# Reading an interface: a minibinder against an NlpC/P60 protein

The target is an NlpC/P60 domain-containing protein from Lactobacillales. The binding site spans helices, strands and loops, and mixes aromatic side chains with acidic and basic patches.

Target sequence: MFRKRSFLYLLAALYTVAALAFPAQAIHAKGKGTIASIPASDQNAHLPFKTATTKRQAILTTANDLIGIPYVWGGNDLSGFDCSGFIEYIFKSNGLYMPRTTNQQQYFGQPVDLNNVQPGDLYFFEEDNQVYHVALALEDGYYLHAPSPGKAVSYGHVGRFAPQFANRVINDL

The starting design is a 65-residue minibinder with three helices: QKYDSMHDMILDLQKKFPEAIKEFMEAFAKAAAEADGSDEVSDDEYPHVLFKEMKKLDKKLEAQQ

The predicted pose of the binder on its target:
Amino acid sequence: MFRKRSFLYLLAALYTVAALAFPAQAIHAKGKGTIASIPASDQNAHLPFKTATTKRQAILTTANDLIGIPYVWGGNDLSGFDCSGFIEYIFKSNGLYMPRTTNQQQYFGQPVDLNNVQPGDLYFFEEDNQVYHVALALEDGYYLHAPSPGKAVSYGHVGRFAPQFANRVINDL
Amino acid sequence: QKYDSMHDMILDLQKKFPEAIKEFMEAFAKAAAEADGSDEVSDDEYPHVLFKEMKKLDKKLEAQQ
């Protein structure tokens, strides 16, 4: 009985959408060859010194607390996340701006060399000129992400599944 | 033709090709179950499994044009 309704729940998840909120405002540098003009850090700056340090730690703490929440297609709340909905939620929960979609997020912030990634940066996964996944960077090549239907927010590692580029979205300075 | 997200793509395709979306979801569930039973696919790689099924859907819809 429950399995006959799984398709309806997937459709409901697709249609639980507040989706039209942030169309074209996020004209920011893409990590691969676009120069940032208005980075996310300008919208996220409150108190330059103490708040910036607190922001990074708050983001990482929130993300860690969400481990085990299931992937839901189109999800952006505690009922479940897709990859970009997870990223949006951890920023929004801390009073910080983040666009909703992976396509918007890929242009958000400043490009960072993959060798200089810090915890709180975003990893982007691309193939055939299409960004299809986003994750929150941790230390030592680890990241947190909502990977796919049937999985939950969990750790990944660049050695097992490597991103193609990264953006810095929290400005400590 | 290009979408802002996989979410937006799925919503648009659900309106235009609802049976194709149903088949895509079922194909992904099957691919994920096979990957769960294999040592060859890391748990980290499931975003890529999803993307590959989405590319198959895209090719299928192009062939119907």

At each step, a script makes swaps in the parent sequence, meaning the best design so far. All structures and binding effects here are computed predictions, not experimental findings.

## 1. L11F/P47L

L11F/P47L is a predicted regression from the parent sequence. Binder P47, in helix 3, nestles against target H133, H145, P147 and F161, while binder L11 has no consistent partner. Leucine may be too bulky for the space that proline's compact ring fills, but the variant cannot be placed reliably, and either swap could be responsible.

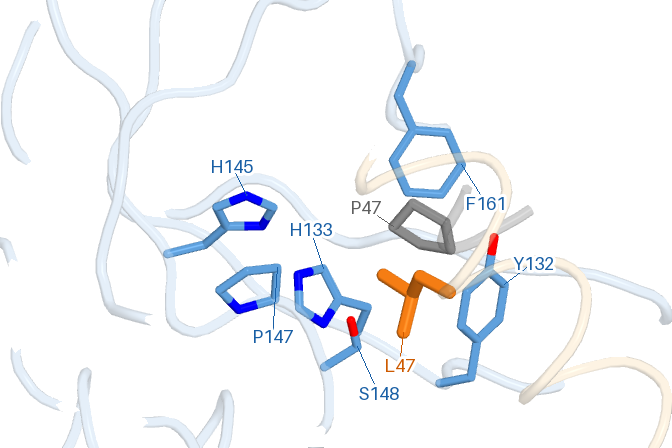
P47L near target H133, H145, P147 and F161, with the old side chain in gray, the new one in orange and target residues in blue. The close-ups each come from a single predicted structure, whose polar contacts are dashed; a bond that most other predictions lack is treated as absent in the text.

## 2. K22S/P47G

With K22S/P47G, the binder is predicted to be looser than the parent sequence. Binder K22 has no lasting contact to lose, so suspicion falls on position 47. Glycine removes the ring that rests on the target and makes the backbone more flexible. Either effect could explain why no dependable binding arrangement emerges.

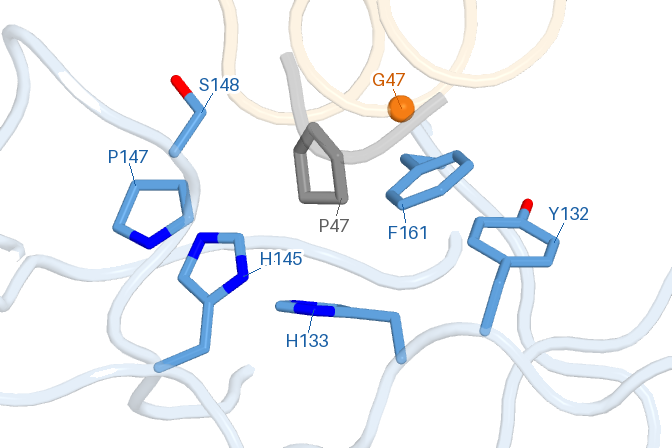
P47G overlaid on the parent's pose, near target H133, H145, P147 and F161.

## 3. P47Y/F51M

P47Y/F51M is expected to make a looser binder than the parent sequence. Tyrosine puts a much larger ring in proline's place, while methionine removes the flat face that binder F51 lays against target E127, Q130 and Y132. The variant's placement is uncertain, so crowding and lost aromatic packing are only plausible causes. The starting design stays.

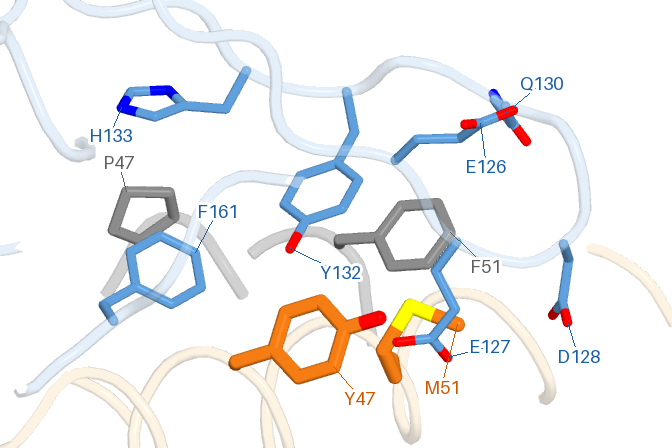
P47Y/F51M overlaid on the parent's pose, near target E127, Q130, Y132, H133 and F161.

## 4. I10V/H48Y

I10V/H48Y against the parent sequence is a predicted tie. At binder position 10, the smaller valine still reaches target W73. Tyrosine at 48 does much the same job as histidine, hydrogen bonding to target E127 and leaning on Y132 and F161. The binder shifts and its H7 picks up target W73 and D82, but with no net benefit the swaps are not kept.

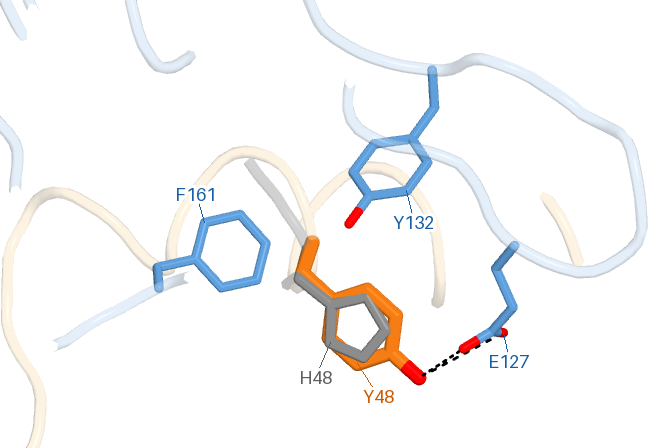
H48Y beside target E127, Y132 and F161, with the old binder overlaid on the new pose.

## 5. H7Q/H48K

Predicted affinity for H7Q/H48K goes up. As the binder shifts, its residue 7 moves from target G74 to D82. Binder K48 stays against target Y132 and F161 but lacks histidine's hydrogen bond to E127.

Lysine plausibly suits this spot because its long carbon chain can lie on aromatic rings while its positive charge sits near an acidic patch. Still, the contacts do not clearly explain the gain, and others disappear, including the salt bridge from binder D43 to target K151. Both swaps carry forward.

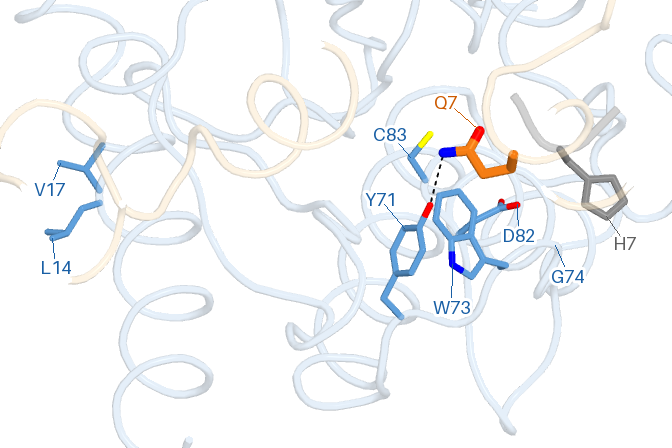
H7Q near target W73, G74 and D82.

## 6. M25S/D44E

M25S/D44E is a predicted improvement on the parent sequence. Binder residue 25 touches target W73 as either methionine or serine. At binder position 44, the longer glutamate keeps the salt bridge to target R160 and the packing against G156 and F161, but gives up a hydrogen bond to the H157 backbone.

The binder also resettles: its Y3 makes a backbone hydrogen bond to target Q130, and its S5 meets target N103 and V131. The benefit may come from this better-engaged N-terminus. The variant becomes the parent sequence.

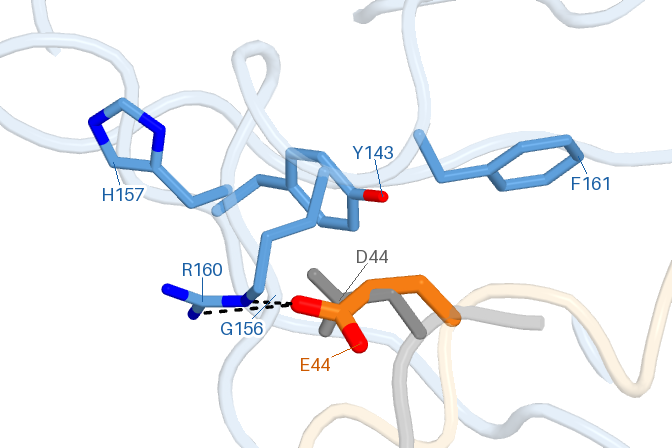
D44E near target G156, H157, R160 and F161, with the old binder overlaid on the new pose.

## 7. D4G/S25M

With D4G/S25M, the binder is predicted to be far looser than the parent sequence. Binder D4 pairs its backbone with that of target V131. Glycine bonds to target T101 and N103 instead, and the binder adopts a different pose, although its restored M25 still touches target W73. A more flexible N-terminal loop may favor a poorer alignment, but this step cannot separate the two swaps.

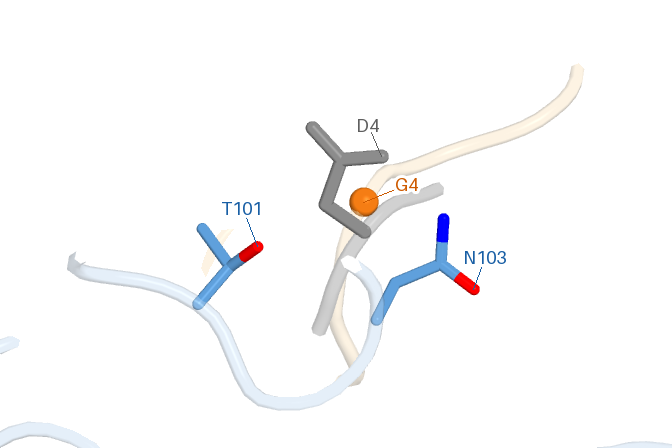
D4G near target T101 and N103, with the old binder overlaid on the new pose.

## 8. M9E/L50F

M9E/L50F is expected to make a looser binder than the parent sequence. Binder position 9 makes no regular contact before or after. Binder L50 fits against target W73, S148 and P149, whereas phenylalanine loses S148 and the binder docks differently. A broad, rigid ring may match these target loops less well than a branched leucine does.

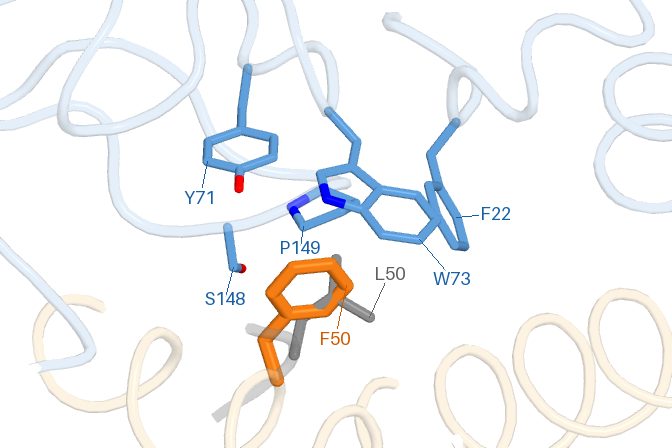
L50F near target W73, S148 and P149, with the old binder overlaid on the new pose.

## 9. M6L/P47A

M6L/P47A leaves a large predicted advantage with the parent sequence. There, binder M6 pairs its backbone with target V131 and lies against Y132, while binder P47 sits among target Y132, H133 and P147. The variant yields no trustworthy complex to inspect. Larger and smaller replacements for proline have now all accompanied losses, which suggests that its shape matters, although none was tested alone.

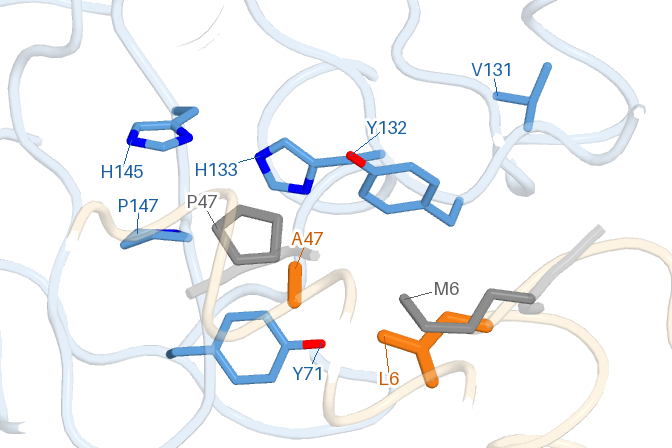
M6L/P47A near target V131, Y132, H133 and P147.

## 10. S25M/S42P

Predicted affinity for S25M/S42P goes up sharply. Binder residue 25 remains on target W73. Binder S42 only grazes target R160, and proline there has no steady partner. Helix 1 gains contacts as the pose shifts: binder Q7 and L11 reach target W73, while binder D8 hydrogen bonds to target N103. Binder F24 and L50 leave that tryptophan.

Proline may stiffen the loop leading into helix 3 and so help position the binder. S25M also appeared in the large loss of step 7, so methionine alone is an unconvincing explanation. Both swaps enter the parent sequence.

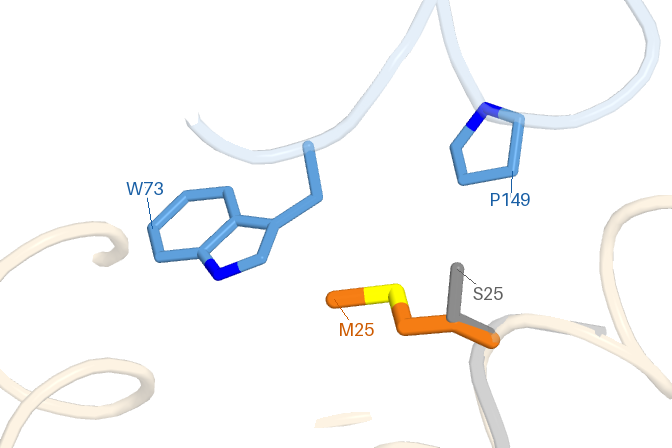
S25M near target W73 and P149, with the old binder overlaid on the new pose.

## 11. E23V/E34M

E23V/E34M is a large predicted regression from the parent sequence. Both glutamates lie in binder helix 2 at the fringe of the interface, E23 brushing target V17 and A18, and E34 brushing target L10. Such light contacts do not explain the loss, and the variant has no reliable placement. Replacing charges with greasy side chains may disturb the binder itself.

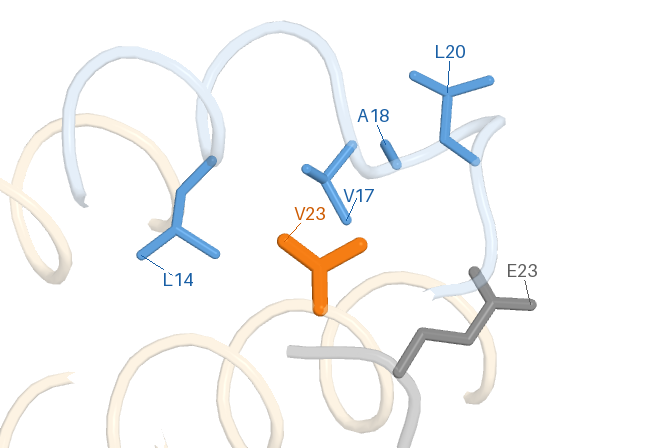
E23V overlaid on the parent's pose, near target L14, V17 and A18.

## 12. D8F/E44D

With D8F/E44D, the binder is predicted to be much looser than the parent sequence. Binder position 8 trades its hydrogen bond to target N103 for packing against R100 and T101. Binder D44 keeps the salt bridge to target R160 and regains the H157 backbone bond, but loses F161.

Meanwhile, binder Y3, D4 and S5 lose links to target Q130, V131 and N103, respectively. A bulky phenylalanine may push the N-terminus off this polar surface, and the shorter acid could contribute too.

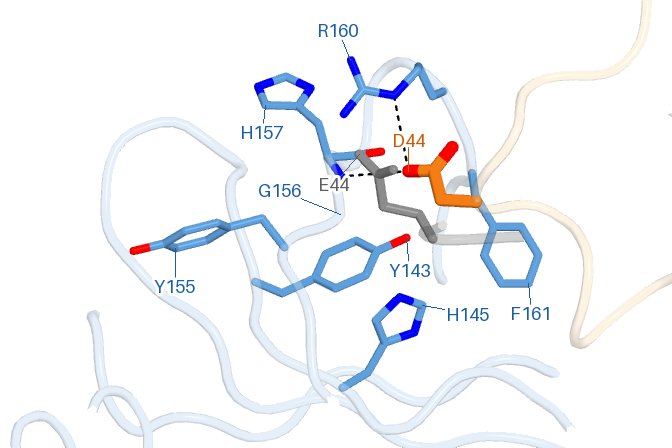
E44D near target G156, H157, R160 and F161.

## 13. A27V/K52R

A27V/K52R is expected to make the binder neither tighter nor looser than the parent sequence. Binder V27 rests on target L14 as alanine did, and binder R52 preserves the salt bridge to target E127. That glutamate gains contact with binder F51 but loses a salt bridge that binder K48 has by now formed. Both swaps conserve the local chemistry, which may explain the tie. Neither is kept.

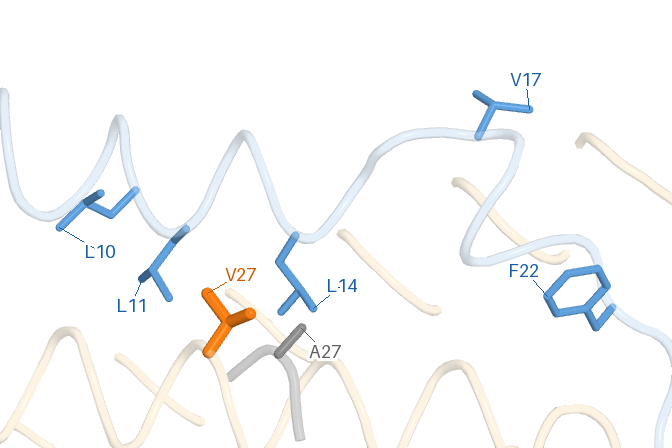
A27V near target L10, L11 and L14.

## 14. L50N/F51M

L50N/F51M gives the parent sequence a wide predicted advantage. In the parent, binder L50 covers target P149, and binder F51 lies against target Q130 and Y132. Asparagine brings a polar amide to a nonpolar contact, and methionine removes an aromatic face. Together they probably weaken the hydrophobic side of helix 3, though the modelled complex is too uncertain to show how.

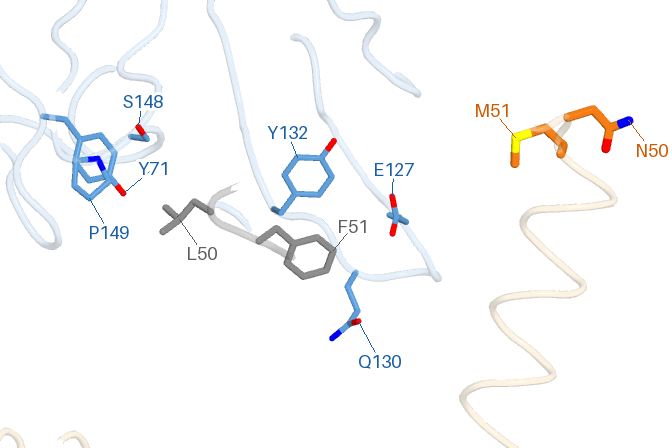
L50N/F51M overlaid on the parent's pose, near target Q130, Y132 and P149.

## 15. D4K/Q7H

Predicted affinity for D4K/Q7H stays about the same. Binder residue 4 keeps its bond to target V131 despite the charge reversal, as makes sense for a contact between backbones. Binder Q7 hydrogen bonds to target D82, S84 and T102; histidine gives these up, staying on W73 and adding T101.

The salt bridge from binder D36 to target K151 also goes. Polar contacts may bring little net benefit here because they replace bonds to water. The parent sequence is retained.

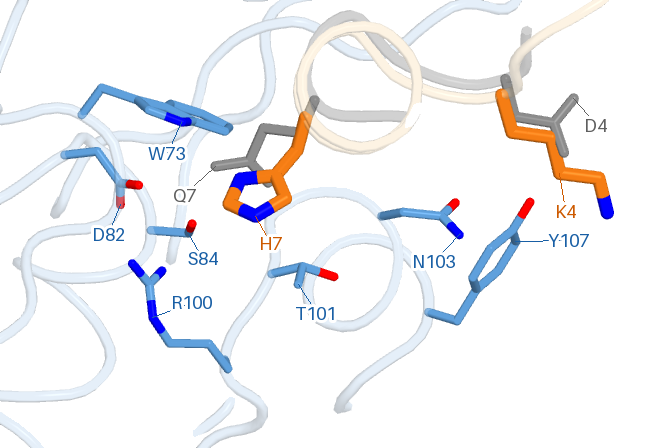
D4K/Q7H near target W73, D82, S84 and T101.

## 16. Y46M/L50N

Y46M/L50N is a steep predicted regression from the parent sequence. Binder Y46 spreads its ring against target F7 and K151, and binder L50, one helical turn away, meets target P149. The variant cannot be positioned with confidence. Losing a ring while adding a polar group plausibly spoils this packing surface.

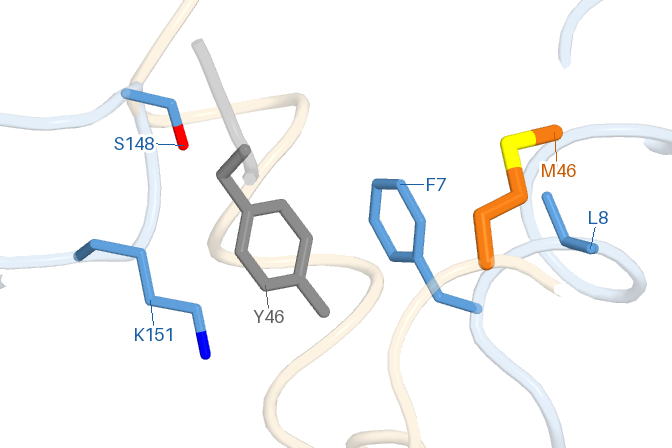
Y46M overlaid on the parent's pose, near target F7, S148 and K151.

## 17. A31R/L50S

With A31R/L50S, the binder is predicted to be far looser than the parent sequence. Binder A31 tucks against target F7 and L10, an oily spot that seems ill suited to a long, charged arginine. Serine at binder position 50 offers target P149 little nonpolar surface. Either could do the damage, and there is no credible pose to tell them apart.

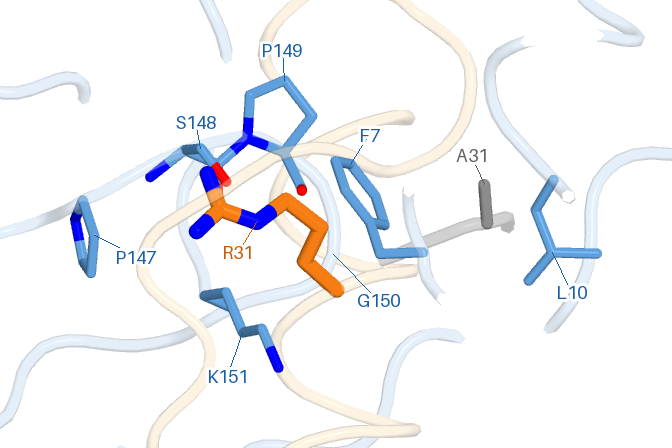
A31R overlaid on the parent's pose, near target F7, L10 and P149.

## 18. E45R/K48H

E45R/K48H is expected to make a much looser binder than the parent sequence. Binder residue 45 still touches target F161, but now brings positive charge to the neighborhood of target R160. Binder H48 remains against target Y132 and F161, with a hydrogen bond to E127 in place of lysine's salt bridge.

As the pose shifts, binder K55 also loses its salt bridge to target E127, and binder E44 leaves target F161. Poorer charge matching at both patches is a reasonable interpretation.

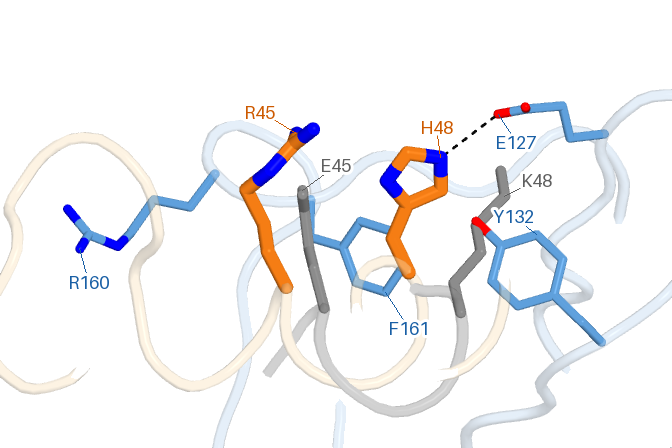
E45R/K48H near target E127, Y132, R160 and F161, with the old binder overlaid on the new pose.

## 19. A33E/Y46M

For A33E/Y46M, the predicted advantage lies heavily with the parent sequence. Binder A33 only skims target G150, whereas glutamate gains a hydrogen bond to target S6. But binder M46 loses tyrosine's contact with target F7 and merely brushes P147, S148 and K151.

The binder shifts, gaining helix 1 contacts while losing N-terminal links to target Q130, V131 and N103. As in step 16, the missing aromatic ring is a plausible cause. The swaps are dropped.

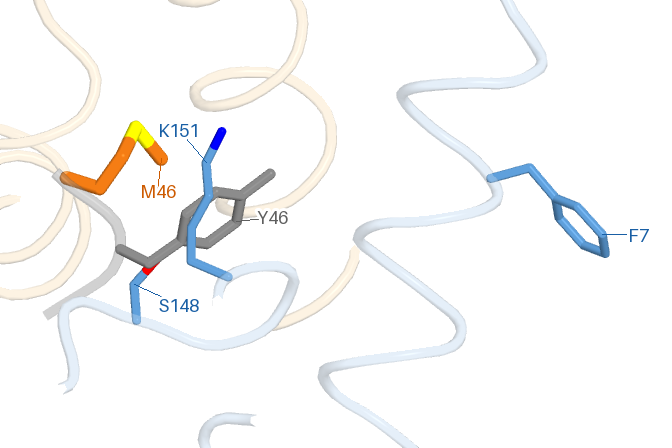
Y46M near target F7, S148 and K151.

## The resulting design

The best design overall comes from step 10 and is predicted to bind far better than the start. It carries H7Q/S42P/D44E/H48K, with position 25 back at its original methionine.

Final sequence: QKYDSMQDMILDLQKKFPEAIKEFMEAFAKAAAEADGSDEVPDEEYPKVLFKEMKKLDKKLEAQQ

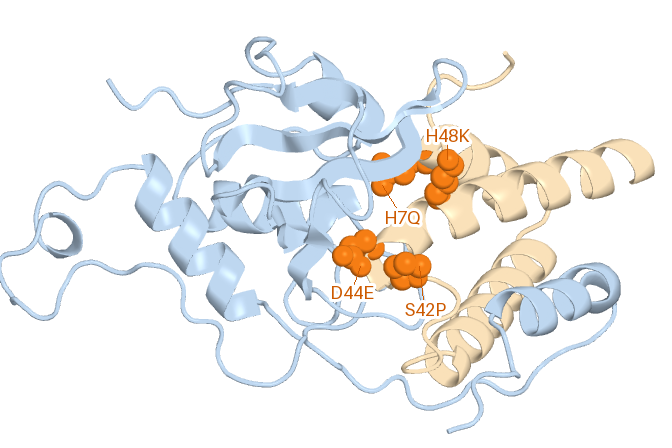
The final complex, with the target in pale blue, the binder in pale orange and side chains that differ from the start as orange spheres.

## What this target wants

Because the swaps came in pairs, preferences at single positions are inferences. The predictions favor an interface built around binder helix 3: proline at 47 against target Y132, H133, P147 and F161; an aromatic ring at 46 against target F7 and K151; leucine at 50 on target P149; and, less certainly, phenylalanine at 51 beside target Y132.

Around that core, they favor matched charges, with binder E44 facing target R160, and positive side chains at binder positions 48, 52 and 55 facing target E127. Arginine appears to serve as well as lysine at 52.

Elsewhere, the favored design gathers binder Q7, I10, L11 and M25 around target W73, keeps a small alanine at 31 against the target's hydrophobic helix, and has proline at 42 in the loop before helix 3. Its N-terminal backbone pairs with target V131, while binder D8 hydrogen bonds to target N103.

In the binder, the predictions argue against replacing P47 or Y46, and against polar or aromatic side chains at 50. They also caution against glycine at 4, a bulky ring at 8, arginine at 31 or 45, and trading both glutamates at 23 and 34 for hydrophobic residues.